Researcher: Which surface does this nanobody cover on its target, a DUF4404 family protein from Lysobacter?

The target sequence is: MPLSRERLEAELTALEAQLPQIEDGSDRHDVLAAFARVANPVLDQAAPEDYAYAVDRVQAMLAARGLVLEDDGVG

The starting nanobody is: QLQLVESGGGLVQAGGSMRLSCAASGFTSYGVAGWHRQAPGKQRELVAKIRADRTKYDDSVKGRFTISRDNTKNTVYLQMNSLKVEDTAVYYCAASRFISPGGDIYWGQGTQVTVSS

A model of the two together, with the target as the first chain:
């Protein structure tokens, strides 16, 4: 069952709080891999109508910390 | 495991239209998707990509092709209009998770598009 919008907001807020801790606890090149392990399950549970919003929130968190998504492999 | 299945290819006359579909099964996170094509004797090239609500197109298809997705069906589409003989190729769907630092990318098996004059 996908998360309600309210529960999704709570999970996104938790991710935002975790990101600095992940940065402090990881080698620089491993930060995105470590974040992916907690962020992708949250995105997996977003309802279809909320997915674009959830992705925008995650992208904004990364940008606020100066983290850039590298090559996605698709092109 | 994520699996991608393309459909919709076939034979079409120049000037015609065709829609390709790429359905994901086992897909639990919808991130980045795109279409590549490989014409006889040429290298595989990106045709169109969609990430969240942002799209990117090869210059040769701008204005004629539209990539879109339906998250409720876990499906990505390529609408191809005003087809030309040079669009003849095998078209491949590709996808990855939104955050994929290891470069994990999944490919479909491809669908042939043949444009006759």

Modeller: It covers a helical face and the acidic tail that follows. The target's helices offer nonpolar Phe35, Leu43, Val55 and Val58 alongside Asn40, Asp44 and Tyr51, and its tail runs from Leu69 to Gly75. Numbering is sequential along each chain, with no antibody scheme. All structures and effects on binding here are computed, not measured.

Researcher: The starting design is our reference until a candidate improves on it. What happens with Ala52Gly in the binder's CDR2, where alanine just grazes target Val55?

Modeller: Predicted affinity falls, and no reliable bound arrangement emerges. So faint a contact hardly explains this, though glycine may make the loop too flexible.

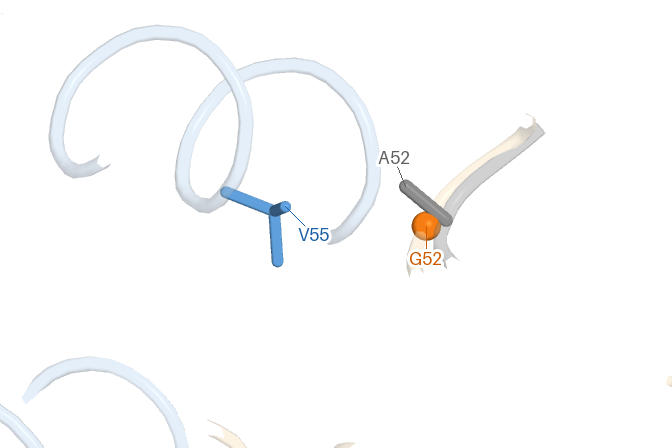
Ala52Gly is shown beside target Val55, with the old side chain gray, the new one orange and target residues blue. Only one of the repeated predictions is pictured each time, with dashes for its possible hydrogen bonds; a bond that most other predictions lack is treated as absent in the text.

Researcher: In CDR3, Arg97 lies against target Asn40 and forms a salt bridge with Asp44, while Pro101 rests on target Leu32 and Ala33. What about Arg97Thr with Pro101Phe?

Modeller: This candidate is expected to be a weaker binder, and its placement is uncertain. Losing either the charge pair or proline's rigidity could be responsible.

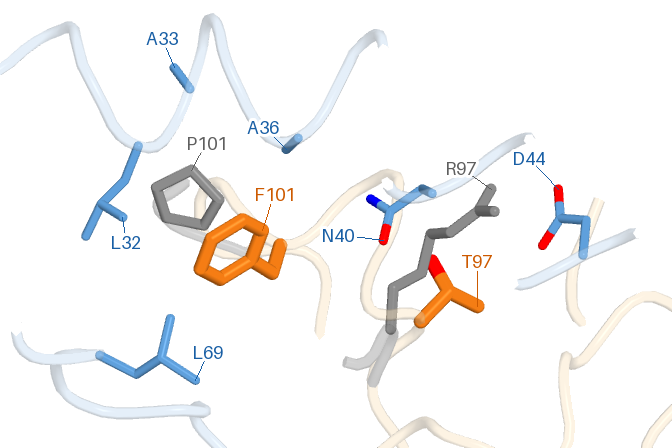
Arg97Thr and Pro101Phe are overlaid on the reference pose near target Leu32, Ala33, Asn40 and Asp44.

Researcher: Suppose that proline changes through Pro101Leu, together with Phe98Thr. The phenylalanine sits among target Leu43, Val55, Val58, Gln59 and Leu69.

Modeller: Predicted binding is reduced, with no dependable pose. Threonine probably cannot fill the nonpolar space the ring occupies, although the proline replacement may also contribute.

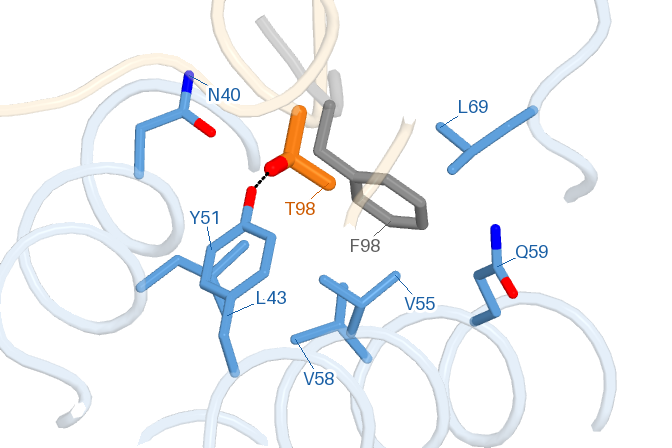
Phe98Thr is shown among target Leu43, Val55, Val58, Gln59 and Leu69.

Researcher: Binder Ser96 hydrogen-bonds to the backbone of target Asp72, and binder Ile105 touches the tail at Gly73 and Val74. How does Ser96Arg with Ile105Leu fare?

Modeller: The modelled interaction gets weaker. The complex is too uncertain to reveal new contacts, and neither replacement can be singled out.

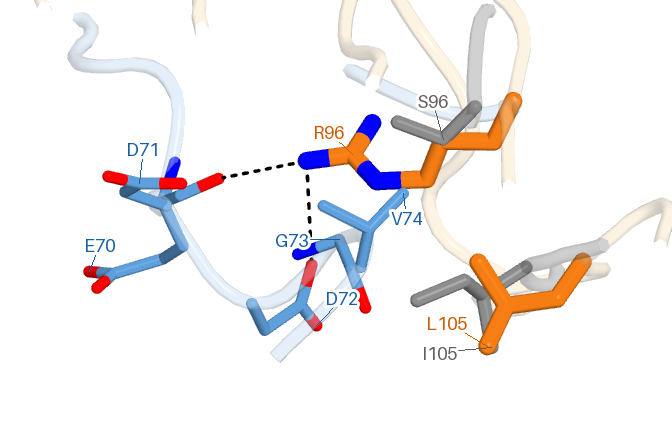
Ser96Arg and Ile105Leu appear beside target Asp72, Gly73 and Val74.

Researcher: What about Lys49Ser? This CDR2 lysine forms a salt bridge with target Asp72, lies against Val74 and Gly75, and hydrogen-bonds to the Gly75 backbone.

Modeller: Predicted binding is essentially unchanged, so the reference stays. Serine keeps the Gly75 contacts, binder Lys56 adds a bond to that backbone, and binder Ala94 meets target Val74. These gains may offset the lost salt bridge.

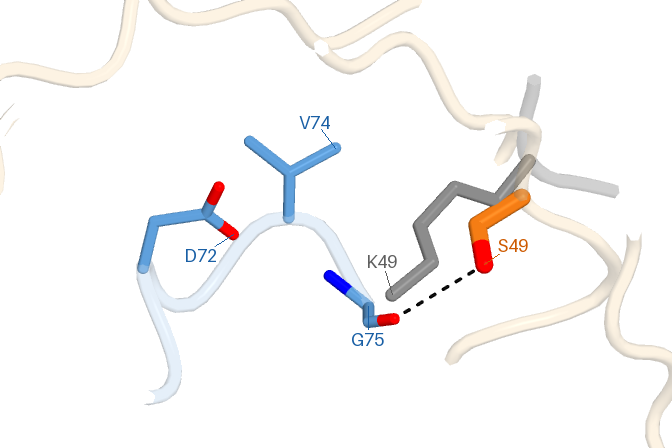
Lys49Ser is shown with target Asp72, Val74 and Gly75.

Researcher: In CDR1, Tyr30 and Gly31 both hydrogen-bond through their backbones to target Tyr51. What do Tyr30Phe and Gly31Met do together?

Modeller: Predicted affinity holds about level, and neither is kept. Phe30 has no lasting contact, while Met31 lies against target Leu43, Tyr51 and Val55. The added packing plausibly balances the lost hydrogen bonds.

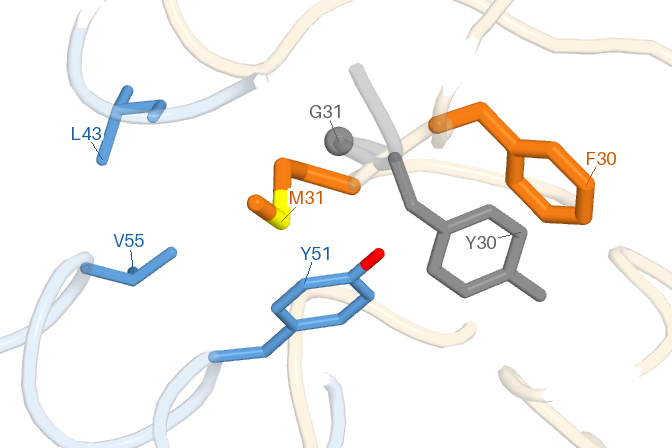
Tyr30Phe and Gly31Met appear with target Leu43, Tyr51 and Val55.

Researcher: And Ser96Asn with Ile99Asn? The serine bonds to the target's Asp72 backbone. The CDR3 isoleucine touches target Phe35, Ala36 and Leu69, and its backbone bonds to Asn40.

Modeller: The pair is predicted to diminish binding and gives no trustworthy pose. Placing a polar amide against the nonpolar patch is a likely cost, but the effect of Asn96 cannot be separated.

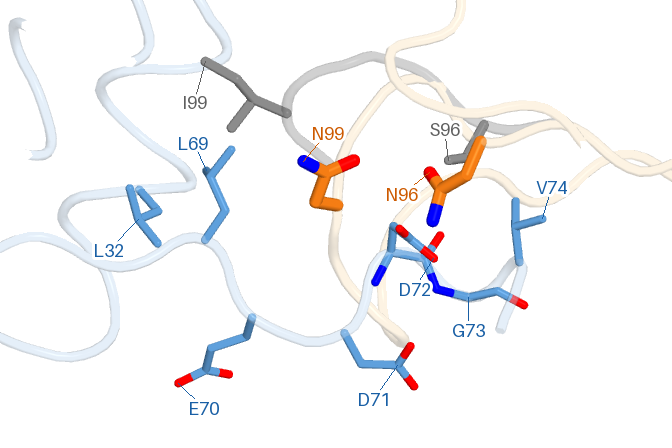
Ser96Asn and Ile99Asn are overlaid on the reference pose near target Leu32, Leu69 and Asp72.

Researcher: What if Tyr30Trp accompanies Ser96Arg, replacing residues that bond to target Tyr51 and the Asp72 backbone, respectively?

Modeller: A weaker binder is expected, with no clear bound position. Both side chains grow, so crowding is possible, but there are no reliable contacts to confirm it.

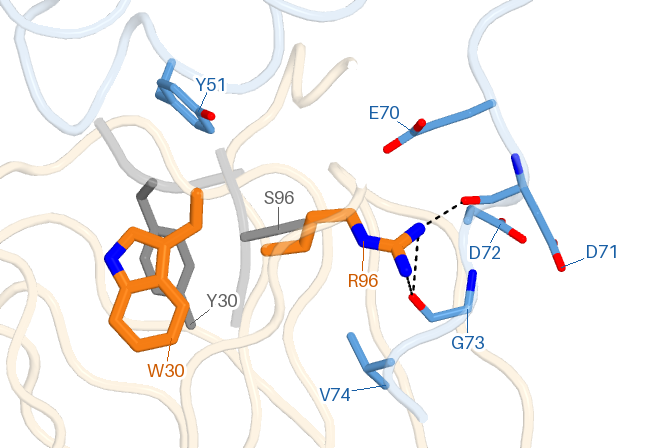
Tyr30Trp and Ser96Arg are shown with target Tyr51 and Glu70 through Val74.

Researcher: Gly34 in CDR1 and Ala95 in CDR3 only brush target Val74. What follows from Gly34Tyr with Ala95Met?

Modeller: Predicted affinity falls, and the binder's placement is unresolved. These small residues may leave room for the target's tail or the nanobody's own packing, which bulkier ones would take away.

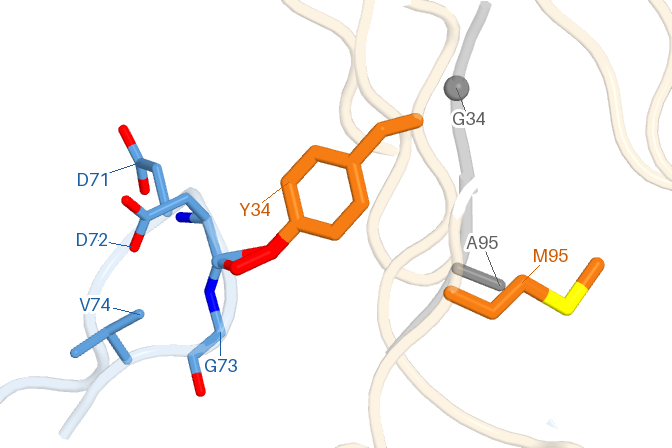
Gly34Tyr and Ala95Met appear beside target Asp71 through Val74.

Researcher: Back at the binder lysine that holds target Asp72, Val74 and Gly75, what does Lys49Arg do?

Modeller: The modelled interaction is about as strong as before, so the starting design remains the reference. Arginine keeps only the bond to the Gly75 backbone. As with serine, the salt bridge appears dispensable.

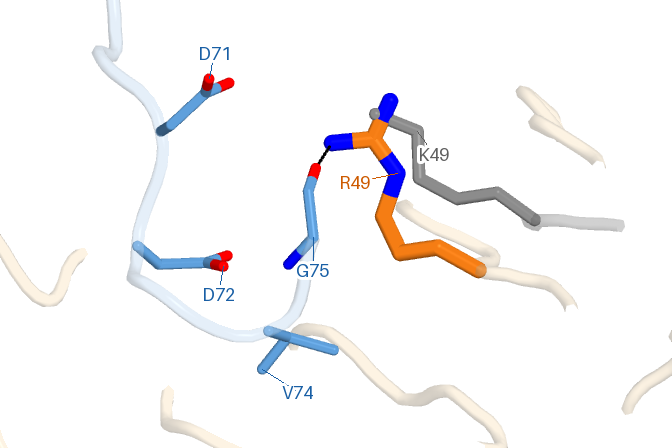
Lys49Arg is shown with target Asp71, Asp72, Val74 and Gly75.

Researcher: Ser29 in CDR1 sits against target Asp44, bonding through both side chain and backbone. Ser100 in CDR3 grazes target Asp71. How about Ser29Arg with Ser100Asn?

Modeller: Predicted affinity rises, and this candidate becomes the reference. Asn100 hydrogen-bonds to the backbone of target Asp72, while Arg29 hardly reaches Asp44 and binder Gly31 loses its bond to target Tyr51. The new hold on the tail may outweigh those losses, though the replacements are not separated here.

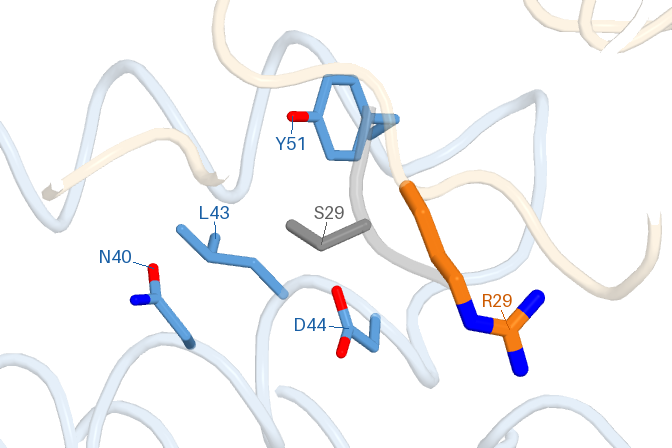
Ser29Arg is shown near target Asn40, Leu43, Asp44 and Tyr51.

Researcher: In this reference, binder Ser96 only skims target Asp72 and Val74, and Phe27 in CDR1 has no stable contact. What about Phe27His with Ser96Arg?

Modeller: Predicted binding is about the same, and the pair is not carried forward. His27 grazes target Asp44. Arg96 rests on target Asp72 and Val74 and forms a salt bridge with Asp72, while binder Lys49 loses its own, suggesting an even trade. Arginine can apparently fit at 96, depending on the surrounding sequence.

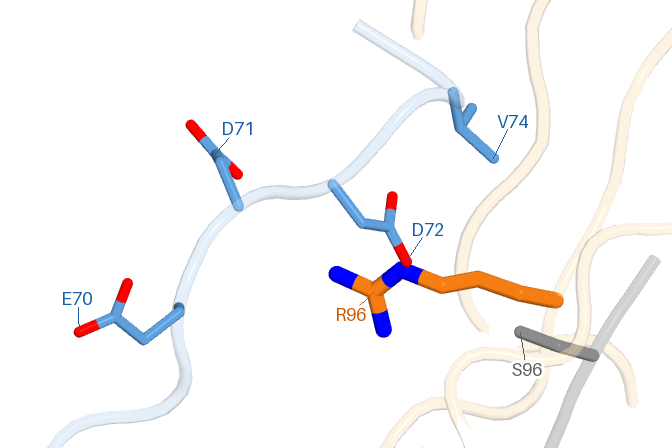
Ser96Arg appears with target Glu70, Asp71, Asp72 and Val74.

Researcher: Binder Gly31 now has only a faint contact with target Tyr51. Arg51 in CDR2 touches target Leu69 and forms a salt bridge with Asp72. What do Gly31Ile and Arg51Val bring?

Modeller: The modelled interaction gets much stronger, and both enter the reference. Ile31 nestles against target Tyr51 and Val55, while Val51 scarcely reaches Asp72. Binder Ala52 now meets target Tyr51 and Ala52, and binder Leu46 meets target Val74, although binder Tyr30 loses its backbone bond. Better coverage of nonpolar surface is a likely reason. Since Met31 covers similar ground in a candidate with no predicted gain, isoleucine's branched shape or the accompanying replacement may matter.

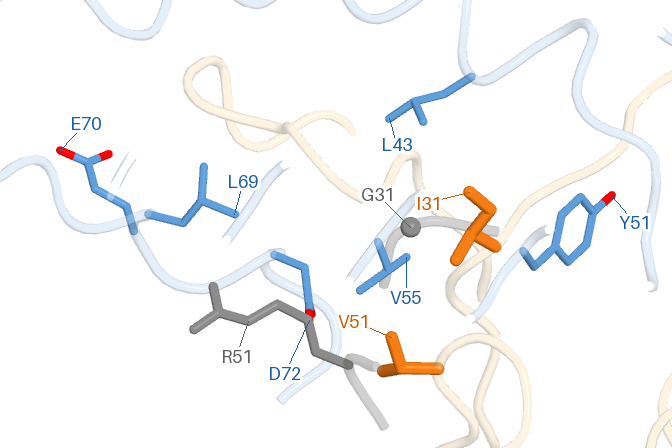
Gly31Ile and Arg51Val are shown with target Tyr51, Val55, Leu69 and Asp72.

Researcher: Binder Arg29 is left just brushing target Tyr51. What does Arg29Asn do alone?

Modeller: It is predicted to boost binding, giving a new reference. Asn29 fits against target Leu43, Asp44 and Tyr51 and hydrogen-bonds to Asp44, and binder Ile31 now reaches Leu43 too. A compact amide seems to suit this spot better than a long, positive side chain, despite the nearby acid.

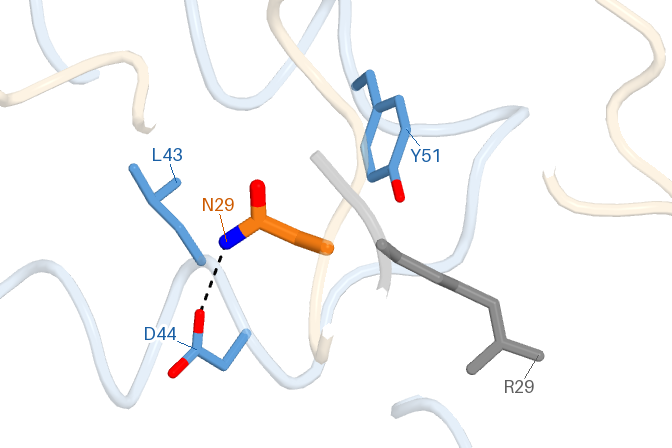
Arg29Asn appears beside target Leu43, Asp44 and Tyr51.

Researcher: What about Ser96Met with Arg97Tyr? Here the serine bonds to the target's Asp72 backbone, and the arginine still touches target Asn40 and pairs with Asp44.

Modeller: Predicted affinity falls sharply. Met96 lies against target Gly73 and Val74, but Tyr97 finds no steady partner, and binder Asn29 loses its bond to Asp44. A loosened grip around that acid is a plausible cause, though the serine's lost bond may count too.

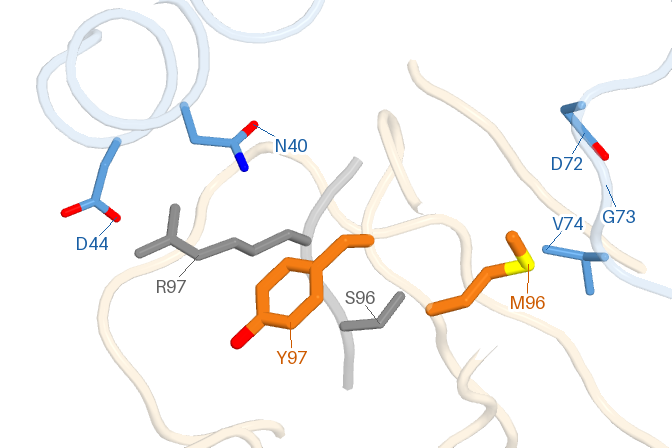
Ser96Met and Arg97Tyr are shown with target Asn40, Asp44 and Asp72 through Val74.

Researcher: And Arg97His at that same salt bridge, combined with Ala52Val, where the binder's alanine rests on target Tyr51 and Ala52?

Modeller: This is expected to be a far weaker binder. Val52 adds contact with target Val55, and His97 still touches Asn40, but a hydrogen bond replaces the salt bridge to Asp44. Histidine, shorter and mostly neutral, probably substitutes poorly for arginine, although valine could also disturb the fit.

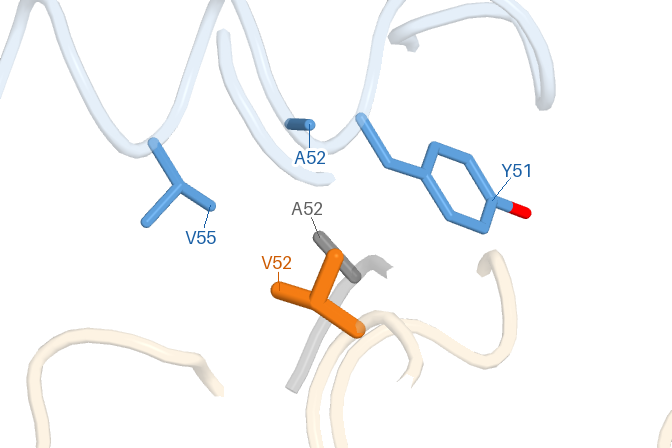
Ala52Val appears with target Tyr51, Ala52 and Val55.

Researcher: Binder Ile31 lies against target Leu43, Tyr51 and Val55. What happens with Ile31Asp?

Modeller: Predicted binding is greatly reduced. Asp31 touches and hydrogen-bonds to Tyr51 but gives up Leu43 and Val55, and binder Asn29 and Ile99 also lose packing. A charged group is probably costly to bury on this nonpolar patch.

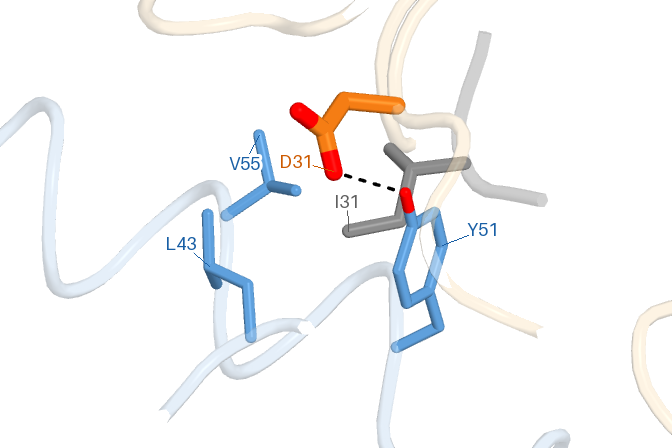
Ile31Asp is shown beside target Leu43, Tyr51 and Val55.

Researcher: Which design comes out best overall?

Modeller: The one carrying Ser29Asn, Gly31Ile, Arg51Val and Ser100Asn relative to the start. Its predicted binding is greatly improved, and its interface is modelled with confidence.

Its sequence is: QLQLVESGGGLVQAGGSMRLSCAASGFTNYIVAGWHRQAPGKQRELVAKIVADRTKYDDSVKGRFTISRDNTKNTVYLQMNSLKVEDTAVYYCAASRFINPGGDIYWGQGTQVTVSS

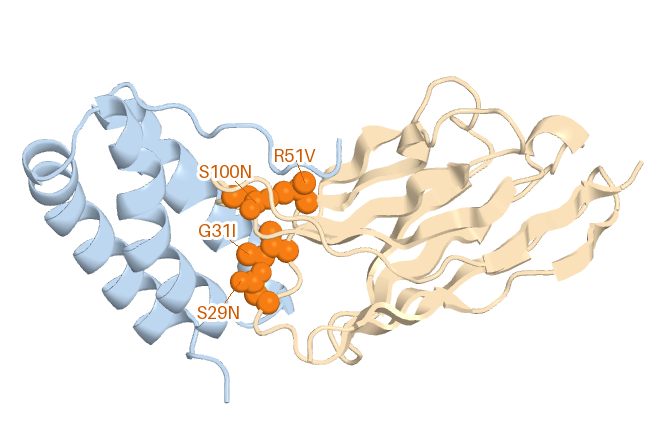
The whole final complex shows the target in pale blue and the binder in pale orange, with side chains that differ from the start as orange spheres.

Researcher: So what does this target want from a binder?

Modeller: The predictions favor nonpolar side chains over the helices: Ile31 on target Leu43, Tyr51 and Val55, Phe98 on target Val55, Val58 and Leu69, and Ile99 on target Phe35, Ala36 and Leu43. Beside these, they favor a compact hydrogen-bonding Asn29 and a positive Arg97, both engaging target Asp44. Along the tail, the preferred design bonds to the target's backbone through His36, Lys49, Ser96 and Asn100, while individual salt bridges to target Asp72 seem optional.

The predictions argue most directly against aspartate at binder position 31 and glycine at 52. From paired replacements, and so less certainly, they also disfavor giving up Arg97, putting small polar residues at 98 or 99, and adding bulk at 34 and 95.